User: The target is a lipocalin-like domain-containing protein from Bacteroidaceae.

Target sequence: MKLFTYTLILLYFYIFSSCKGDSSNSAPFDGVFVTESGIKFELKEDSTTLILFDDTLNYEGVWSIHHTNESEYANIEFAGKPDYYYLKDKKIYRSKREMESDWMGTKIQYLN

Starting antibody Fv, with VH and VL each numbered sequentially: VH: QVQLVQSGAEVKKPGASVKVSCKASGYNFKDGLHHWVRQAPGQGLEWMGYILPGSGRKKYNEKFKGKATMTSDTSASTAYMELSSLRSDDTAVYYCARAFVRYNTLDYWGQGTTVTVSS VL: DIVMTQSPSTLSASVGDRVTITCKASQSIDGNLAWYQQKPGKAPKLLISDASKLESGVPSRFSGSGSGTEFTLTISSLQPDDFATYFCQQTETFPLTFGQGTKLEIK

A model of the two together, with the target as the first chain:
């Protein structure tokens, strides 16, 4: 009974952010992930971020949830006023145009 | 229920400063981005900046850097905005407003604080 | 900065009319737009987020549409309580910016 309850809770969280028939996982963006080039991102529920370029060099910023017509993306501040990362469908983009056309995206992998 | 209650109206002379308070209730104060919005008499709305109480992170509209200083006291669930070196064109209603963390829409507003700067 | 331009500046209409207010952004903001209602002497009130998402407690006669650079707020059947000034706001990038406002007058 207790083990069954934990399994249902974990399955509930996994399914909660998905649409029926969607092959990709529609996560809320929160968590820790790494890019193919080895840059680690932590997106916290309080809107703060930590970006680790290596073990000692980091950048602290903020992020927010943004909308297109039918989908969401994360807008992640990283350096300077005009510069953002755009996170959508487990890929990081350096411009909104690249994200909108699904071009030049860098794949990510969540660590949790 | 979410409420933002601001300090009362202020009348100041040019060169003075003023500190407006915004006390939050009905939610966990650290779950809000606390924005400040200015409305000069007969004018539209102008975004001034926000503060995140937990981390203390801030973002200012460049127009108000050096004019406005935003702070917060998490134990009192209160956000503050101080305006320095007041001029007559700082006369306006100053609103605090909340966005829930990770969002930028202002879903709850304070009643506004009128600041009048006159000689 | 993204400039938000509303039209018309003032709109007069009768109770029961269908009213449309337009907001234009100087560059694409996708669906990152909010609408606010402000009555005289009062703070703004959020009506719509994300271009079309109606806020809880807002009457269903209010609706929003649009994407990219052009957006509309529609009141399907104007009520006396709808006398106010309406503002759009882009939530795409900082600094956040508002339209100049549309004053809705009811005859």
């Amino acid at each position: 009974m207790k083990l069954f309850t934990y399994t249902l809770i974990l399955l509930y969280f996994y399914i909660f952010s998905s649409c029926k028939g969607d092959s990709s996982n529609s996560a809320p963006f929160d968590g820790v992930f790494v890019t193919e080039s080895g840059i680690k991102f932590e997106l916290k529920e309080d809107s703060t971020t930590l970006i680790l370029f290596d073990d000692t060099l980091n950048y602290e910023g903020v992020w927010s949830i943004h909308h297109t017509n039918e989908s969401e993306y994360a807008n992640i501040e990283f350096a300077g006023k005009p510069d953002y990362y755009y996170l959508k469908d487990k890929k990081i983009y350096r411009s909104k145009r690249e994200m909108e056309s699904d071009w030049m995206g860098t794949k990510i992998q969540y660590l949790n | 229920q979410v409420q933002l209650v601001q300090s009362g109206a202020e009348v100041k002379k040019p060169g003075a400063s003023v500190k407006v308070s915004c006390k939050a209730s009905g939610y966990n104060f650290k779950d809000g981005l606390h924005h400040w919005v200015r409305q000069a008499p007969g004018q539209g709305l102008e975004w001034m900046g926000y503060i995140l109480p937990g981390s203390g992170r801030k973002k200012y509209n460049e127009k108000f850097k050096g004019k406005a200083t935003m702070t917060s006291d998490t134990s009192a669930s209160t956000a503050y905005m101080e305006l320095s070196s007041l001029r007559s064109d700082d006369t306006a209603v100053y609103y605090c407003a909340r966005a829930f963390v990770r969002y930028n829409t202002l879903d709850y507003w304070g009643q506004g604080t009128t600041v009048t700067v006159s000689s | 900065d993204i400039v938000m331009t509303q039209s018309p500046s003032t709109l007069s209409a009768s109770v029961g009319d269908r009213v449309t207010i337009t907001c234009k952004a100087s560059q694409s903001i996708d669906g990152n737009l909010a609408w606010y209602q402000q009555k005289p002497g009062k703070a703004p009130k959020l009506l719509i987020s994300d271009a079309s998402k109606l806020e809880s407690g807002v009457p269903s006669r209010f609706s929003g549409s649009g994407s990219g650079t052009e957006f509309t707020l529609t009141i399907s059947s104007l009520q006396p309580d709808d006398f106010a000034t309406y503002f759009c706001q882009q939530t795409e990038t900082f600094p956040l910016t508002f339209g100049q406002g549309t004053k809705l007058e009811i005859k």

Advisor: The structures and binding effects here are model predictions, so experiments might show something different.

User: Describe the change in predicted affinity from VH Tyr50→Phe + Tyr103→Asp + Asn104→Asp.

Advisor: Predicted affinity falls sharply against the starting design, our reference. There, VH Tyr103 rests on target Ile65, VH Asn104 hydrogen-bonds to target Ser64, and VH Tyr50 grazes target Val62. The variant has no reliable pose, but two carboxylates plausibly suit this uncharged patch poorly.

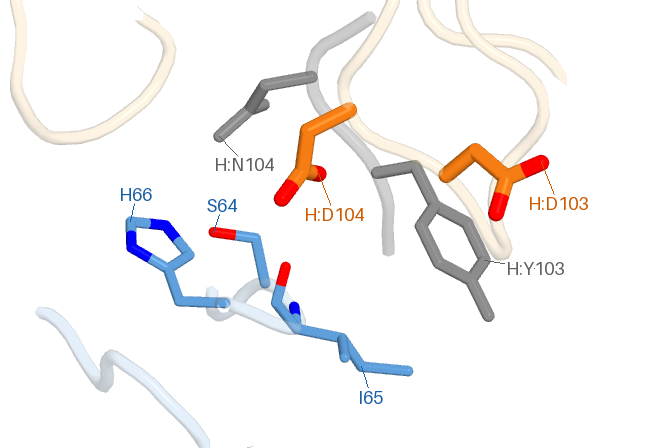
VH Tyr103→Asp + Asn104→Asp is overlaid on the reference pose, with old side chains gray, new ones orange, and target Ser64, Ile65 and His66 blue. Dashes in these pictures mark polar contacts in a single prediction; a bond that most other predictions lack is treated as absent in the text.

User: Is VH Tyr50→Phe + Tyr103→Ala likely to make the binder stickier?

Advisor: No, likely far less sticky, with no dependable pose. VH position 50 loses a hydroxyl near target Val62, and VH position 103 loses the ring covering target Ile65. Lost packing may be responsible, though neither swap is isolated.

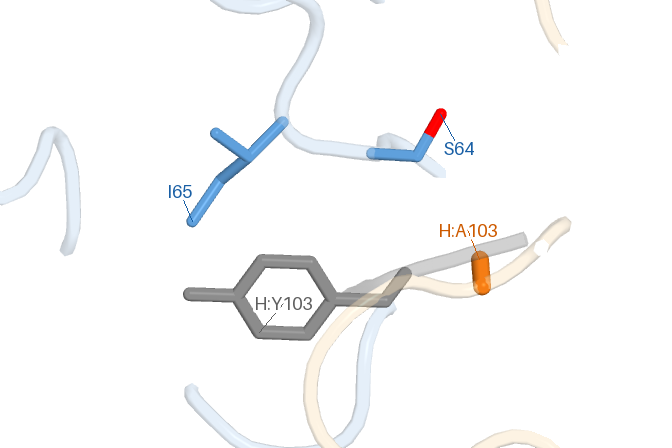
VH Tyr103→Ala is overlaid on the reference pose beside target Ser64 and Ile65.

User: Would VH Leu33→Phe + Tyr103→Leu disrupt binding?

Advisor: Yes, predicted binding is severely disrupted, and the pose is uncertain. VH Leu33 only brushes target Ser47, where phenylalanine might not fit. Leucine keeps VH position 103 hydrophobic but may not reproduce a flat ring's fit against target Ile65.

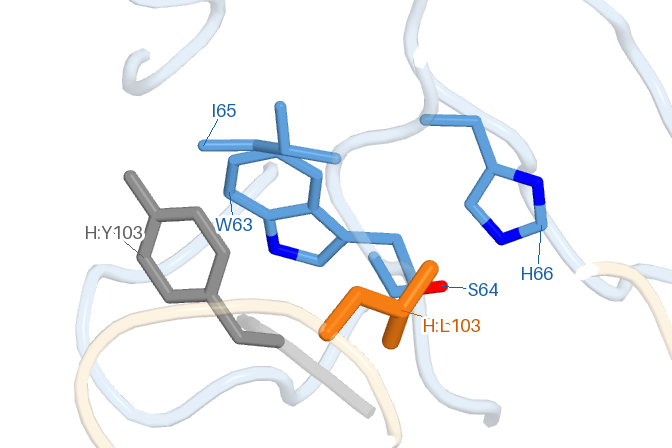
VH Tyr103→Leu is overlaid on the reference pose near target Trp63 through His66.

User: Does VH Leu52→Arg + Val101→Arg + Arg102→Gln render the binder less effective?

Advisor: Yes, it is predicted to be much less effective, with no trustworthy pose. In the reference, VH Arg102 forms a salt bridge with target Asp30 and lies against target Glu45, Trp63 and Ile65. Glutamine cannot supply that charge, and the new arginines, at positions near target Asp46, apparently do not compensate.

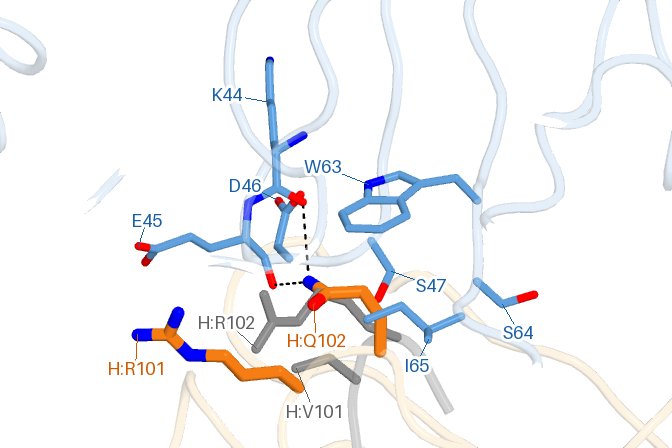
VH Val101→Arg + Arg102→Gln appears with target Glu45, Asp46, Trp63 and Ile65.

User: Does VH Leu33→Phe + Arg102→Lys reduce how well the binder holds on?

Advisor: Yes, the predicted hold is greatly reduced, and no clear pose emerges. Lysine retains the charge that pairs with target Asp30, though with a different shape. VH Phe33, near target Ser47, now features in two poor results, which makes it suspect without proving it responsible.

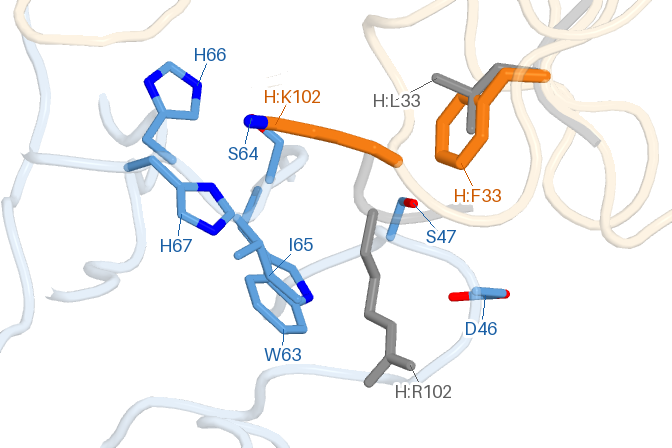
VH Leu33→Phe + Arg102→Lys is overlaid on the reference pose near target Ser47, Trp63 and Ile65.

User: How does predicted affinity change with VH Tyr103→Ile + VL Asp50→Ile + VL Phe94→Trp?

Advisor: Predicted affinity drops steeply, leaving the pose unresolved. VL Asp50 hydrogen-bonds to target His67, which an isoleucine side chain cannot do. The trial also removes the ring on target Ile65 and enlarges one beside target Tyr84, so several causes are possible.

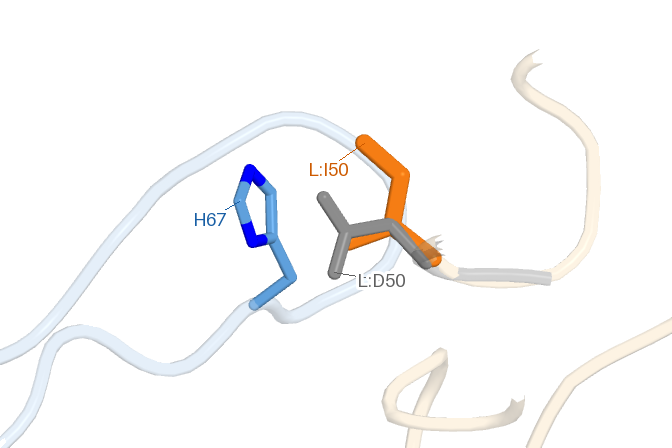
VL Asp50→Ile is overlaid on the reference pose beside target His67.

User: Is VH Leu52→Phe + Arg57→Tyr + Arg102→Gly likely to make the binder stickier?

Advisor: No, likely much less sticky, and it cannot be placed reliably. Glycine removes the side chain that pairs with target Asp30 and covers target Trp63, probably a costly loss. Rings also replace VH Arg57, which bonds to the backbone of target Glu60, and VH Leu52, which skims target Asp46 through Thr48.

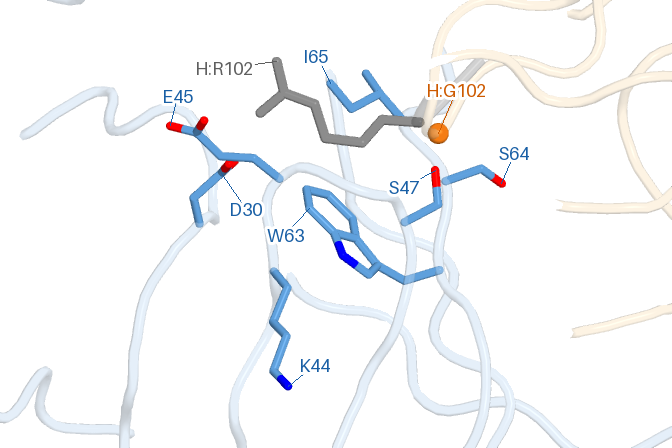
VH Arg102→Gly is overlaid on the reference pose among target Asp30, Glu45, Trp63 and Ile65.

User: Would VH Arg57→Lys + VL Asp30→Lys + VL Asn32→Ile disrupt binding?

Advisor: Yes, modelled binding is badly disrupted, without a credible pose. VL Asp30 pairs with target Lys96, which lysine might repel. Isoleucine lacks the amide that VL Asn32 offers to target Tyr73 and the His67 backbone, and VH Lys57 may alter the bond to target Glu60.

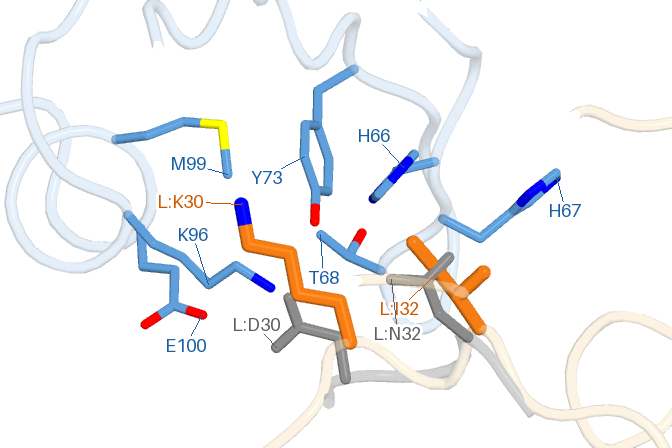
VL Asp30→Lys + Asn32→Ile is overlaid on the reference pose near target His67, Tyr73 and Lys96.

User: Does VL Gly31→Ala + Asn32→Gly make the binder less effective?

Advisor: Yes, far less effective in the prediction, with no settled pose. VL Gly31 shares a backbone hydrogen bond with target His67, while VL Asn32 engages target His66, His67 and Tyr73. Losing the asparagine is a plausible cause, shared with the previous trial.

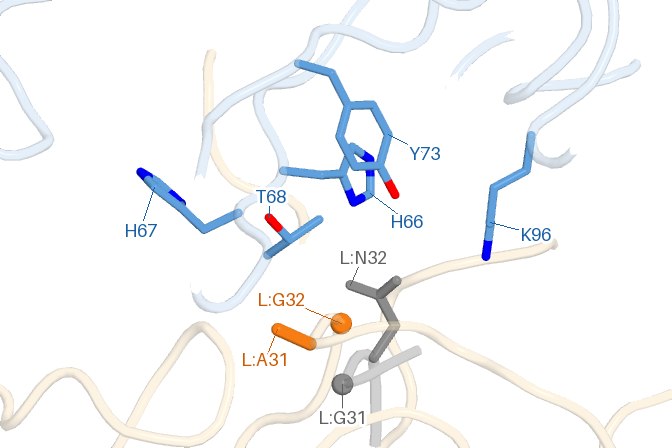
VL Gly31→Ala + Asn32→Gly appears with target His66, His67 and Tyr73.

User: Does VH Leu33→Gln + VL Gly31→Ile + VL Thr93→Asn loosen the binder's hold?

Advisor: No, the predicted hold becomes firmer, and this becomes the reference. VL Ile31 trades glycine's backbone bond for packing along target His67, Thr68 and Asn69. VL Asn93 settles against target Tyr84, which threonine only grazes, while VH position 33 still just brushes target Ser47. Elsewhere, VL Ser28 gains a hydrogen bond to target Glu100. Fuller VL packing may explain the gain, but no single swap can be credited.

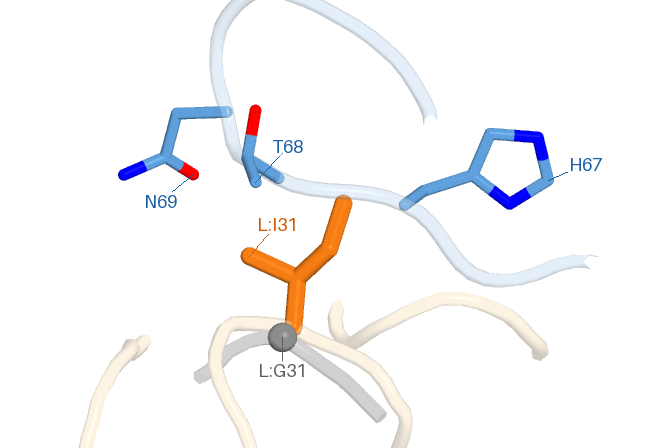
VL Gly31→Ile appears beside target His67, Thr68 and Asn69, with the old binder overlaid on the new pose.

User: Describe the change in predicted affinity from VH Gly54→Thr + Arg102→Lys.

Advisor: Predicted affinity rises, and both swaps join the reference. VH Lys102 keeps the salt bridge to target Asp30, the backbone bond to target Ile65 and most of the packing, but loses a backbone bond to target Ser47. VH position 54 makes no consistent contact before or after, so the contacts do not explain the gain. Lysine is tolerated here, adding suspicion to VH Phe33 earlier.

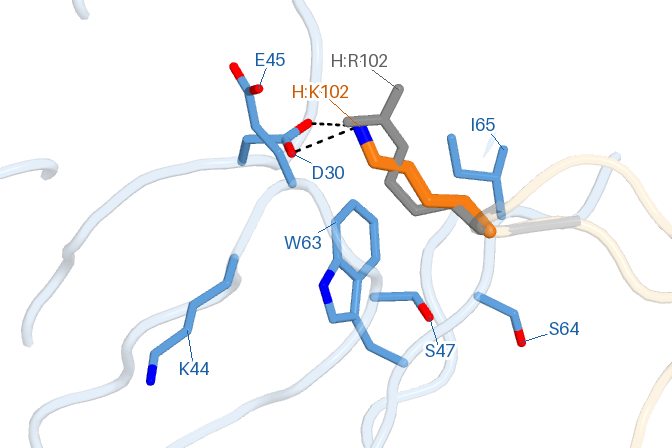
VH Arg102→Lys appears among target Asp30, Glu45, Ser47, Trp63 and Ile65.

User: Is VH Tyr103→Phe + VL Ser28→Tyr likely to make the binder stickier?

Advisor: No, likely far less sticky, and the pose is doubtful. Phenylalanine keeps a ring for target Ile65 but drops the hydroxyl, while bulky VL Tyr28 replaces the serine bonded to target Glu100. Either could be responsible.

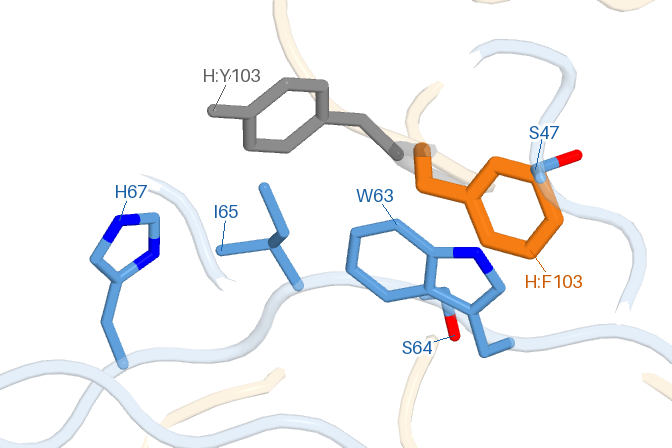
VH Tyr103→Phe is overlaid on the reference pose near target Ser64, Ile65 and His67.

User: Would VH Tyr103→His + VL Ile31→Asp + VL Asn93→Thr disrupt binding?

Advisor: Yes, predicted binding is heavily disrupted, with no convincing pose. The residues lying against target Ile65 and His67 through Asn69 become more polar, and the one against target Tyr84 reverts to threonine. Packing may suffer at any of these sites.

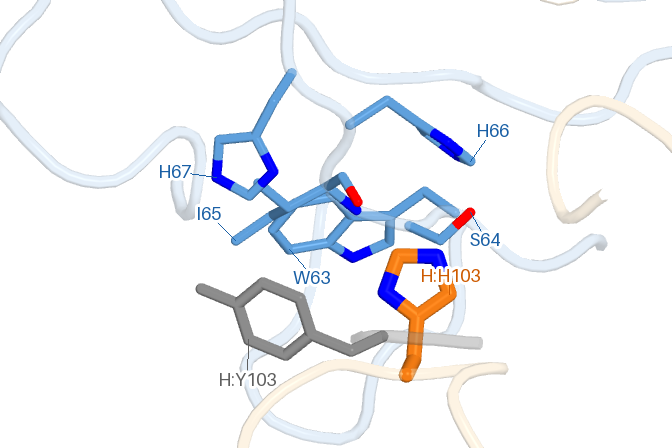
VH Tyr103→His is overlaid on the reference pose along target Trp63 through His67.

User: Does VL Asp30→Met render the binder less effective?

Advisor: No, it is predicted to be more effective and becomes the reference. Aspartate bonds to target Tyr73 and pairs with target Lys96, but sits close to the like charge of target Glu100. Methionine nestles against all three and target Thr68. Relief from repulsion, plus broader packing, probably outweighs the lost salt bridge.

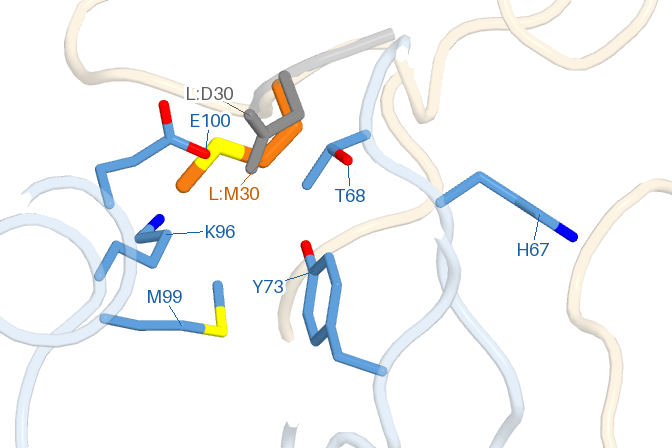
VL Asp30→Met appears among target Thr68, Tyr73, Lys96 and Glu100.

User: Does VH Ser55→Tyr reduce the binder's hold?

Advisor: Yes, the predicted hold is greatly reduced. Serine lightly touches target Asp46 and Thr48, whereas tyrosine grazes target Ser64, and VH Arg57 loses its bond to the backbone of target Gly61. The bulky ring may shift this loop, though such modest contact changes hardly explain so large a drop.

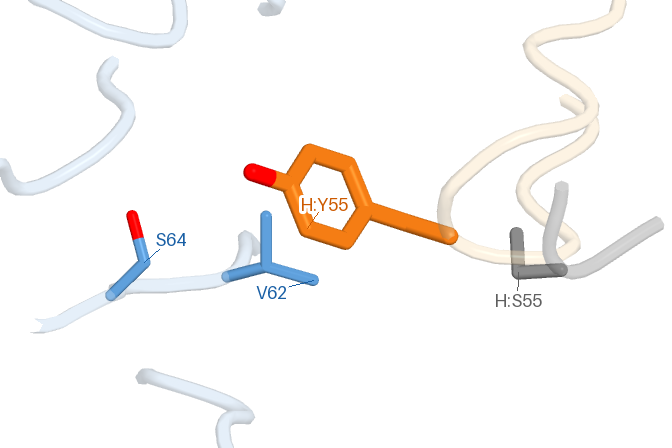
VH Ser55→Tyr appears near target Val62 and Ser64, with the old binder overlaid on the new pose.

User: What happens to predicted affinity with VH Arg57→Phe + VL Met30→Asp + VL Asn93→Thr?

Advisor: Predicted affinity falls sharply. VH Phe57 still covers target Gly61 and Val62 but loses arginine's salt bridge to target Glu60 and its backbone contact by hydrogen bonding. VL Asp30 again sits near target Glu100, and VL Thr93 lacks asparagine's hydrogen bond to target Lys96. Undoing the methionine probably accounts for part of the loss.

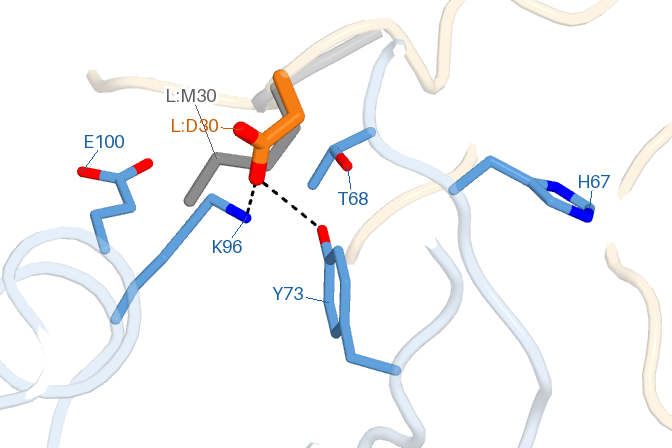
VL Met30→Asp appears near target Tyr73, Lys96 and Glu100, with the old binder overlaid on the new pose.

User: Is VH Tyr50→Met likely to make the binder stickier?

Advisor: No, likely about unchanged, so the reference keeps tyrosine. Methionine sits against target Val62, which tyrosine only skims, and VH Leu52 gains contact with target Ser47. Extra contacts need not bring stronger predicted binding.

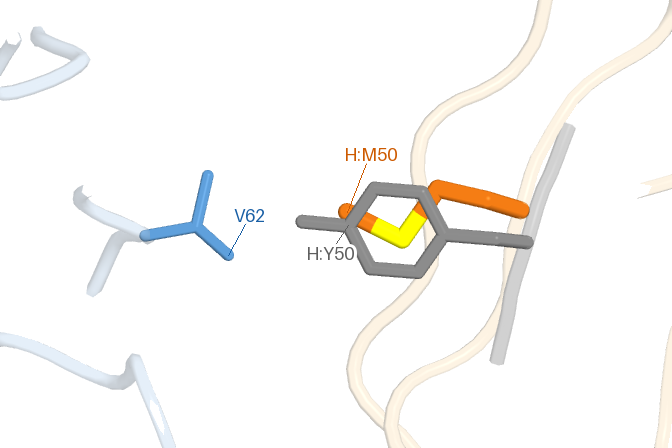
VH Tyr50→Met appears beside target Val62.

User: Would VH Lys59→Phe + VL Asn93→Met disrupt binding?

Advisor: Yes, predicted binding weakens. VH Lys59 pairs with target Glu77 and leans on target Val62, whereas phenylalanine finds no lasting contact. VL Met93 merely brushes target Tyr86 and Lys96, giving up packing on target Tyr84 and the hydrogen bond to that lysine. Both sites may prefer polar side chains, though the effects are not separated.

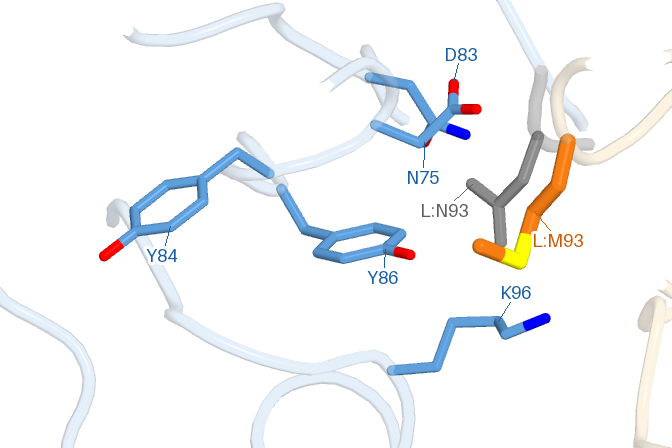
VL Asn93→Met appears with target Tyr84, Tyr86 and Lys96.

User: Which design is best overall?

Advisor: The current reference is, with far better predicted binding than the start and a confidently modelled interface. It carries VH Leu33→Gln + Gly54→Thr + Arg102→Lys and VL Asp30→Met + Gly31→Ile + Thr93→Asn. In this complex, VH Thr54 also hydrogen-bonds to target Asp46.

Final sequence: VH: QVQLVQSGAEVKKPGASVKVSCKASGYNFKDGQHHWVRQAPGQGLEWMGYILPTSGRKKYNEKFKGKATMTSDTSASTAYMELSSLRSDDTAVYYCARAFVKYNTLDYWGQGTTVTVSS VL: DIVMTQSPSTLSASVGDRVTITCKASQSIMINLAWYQQKPGKAPKLLISDASKLESGVPSRFSGSGSGTEFTLTISSLQPDDFATYFCQQTENFPLTFGQGTKLEIK

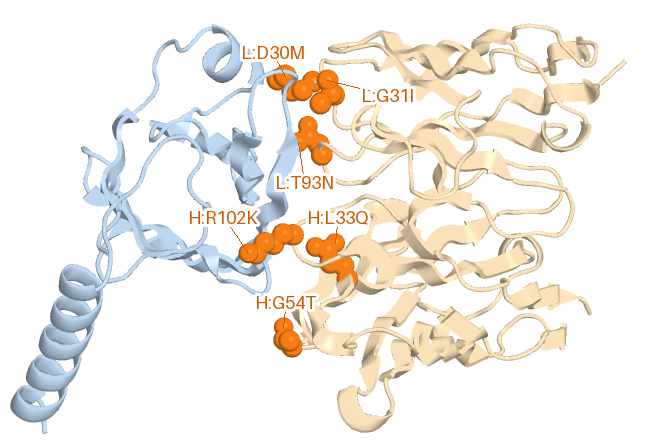
The whole final complex shows the target in pale blue, the binder in pale orange, and side chains that differ from the start as orange spheres.

User: What does this target want from a binder?

Advisor: The predictions favor positive VH side chains facing the target's acids: VH Arg57 at target Glu60, VH Lys59 at target Glu77, and VH Lys102 at target Asp30. They also favor keeping VH Tyr103 on target Ile65, since every replacement fares badly, though always alongside other swaps.

In VL, the clearest preference is for uncharged, flexible Met30 over aspartate beside target Lys96 and Glu100. The favored design packs VL Ile31 along target His67 through Asn69 and keeps polar partners nearby: VL Asn32 and Glu92 for target Tyr73, VL Asp50 for target His67, and VL Asn93 for target Lys96.

The predictions disfavor tyrosine at VH position 55. Less certainly, because those swaps come in combinations, they disfavor phenylalanine at VH position 33, removing VL Asn32, and replacing the positive VH residues with neutral ones.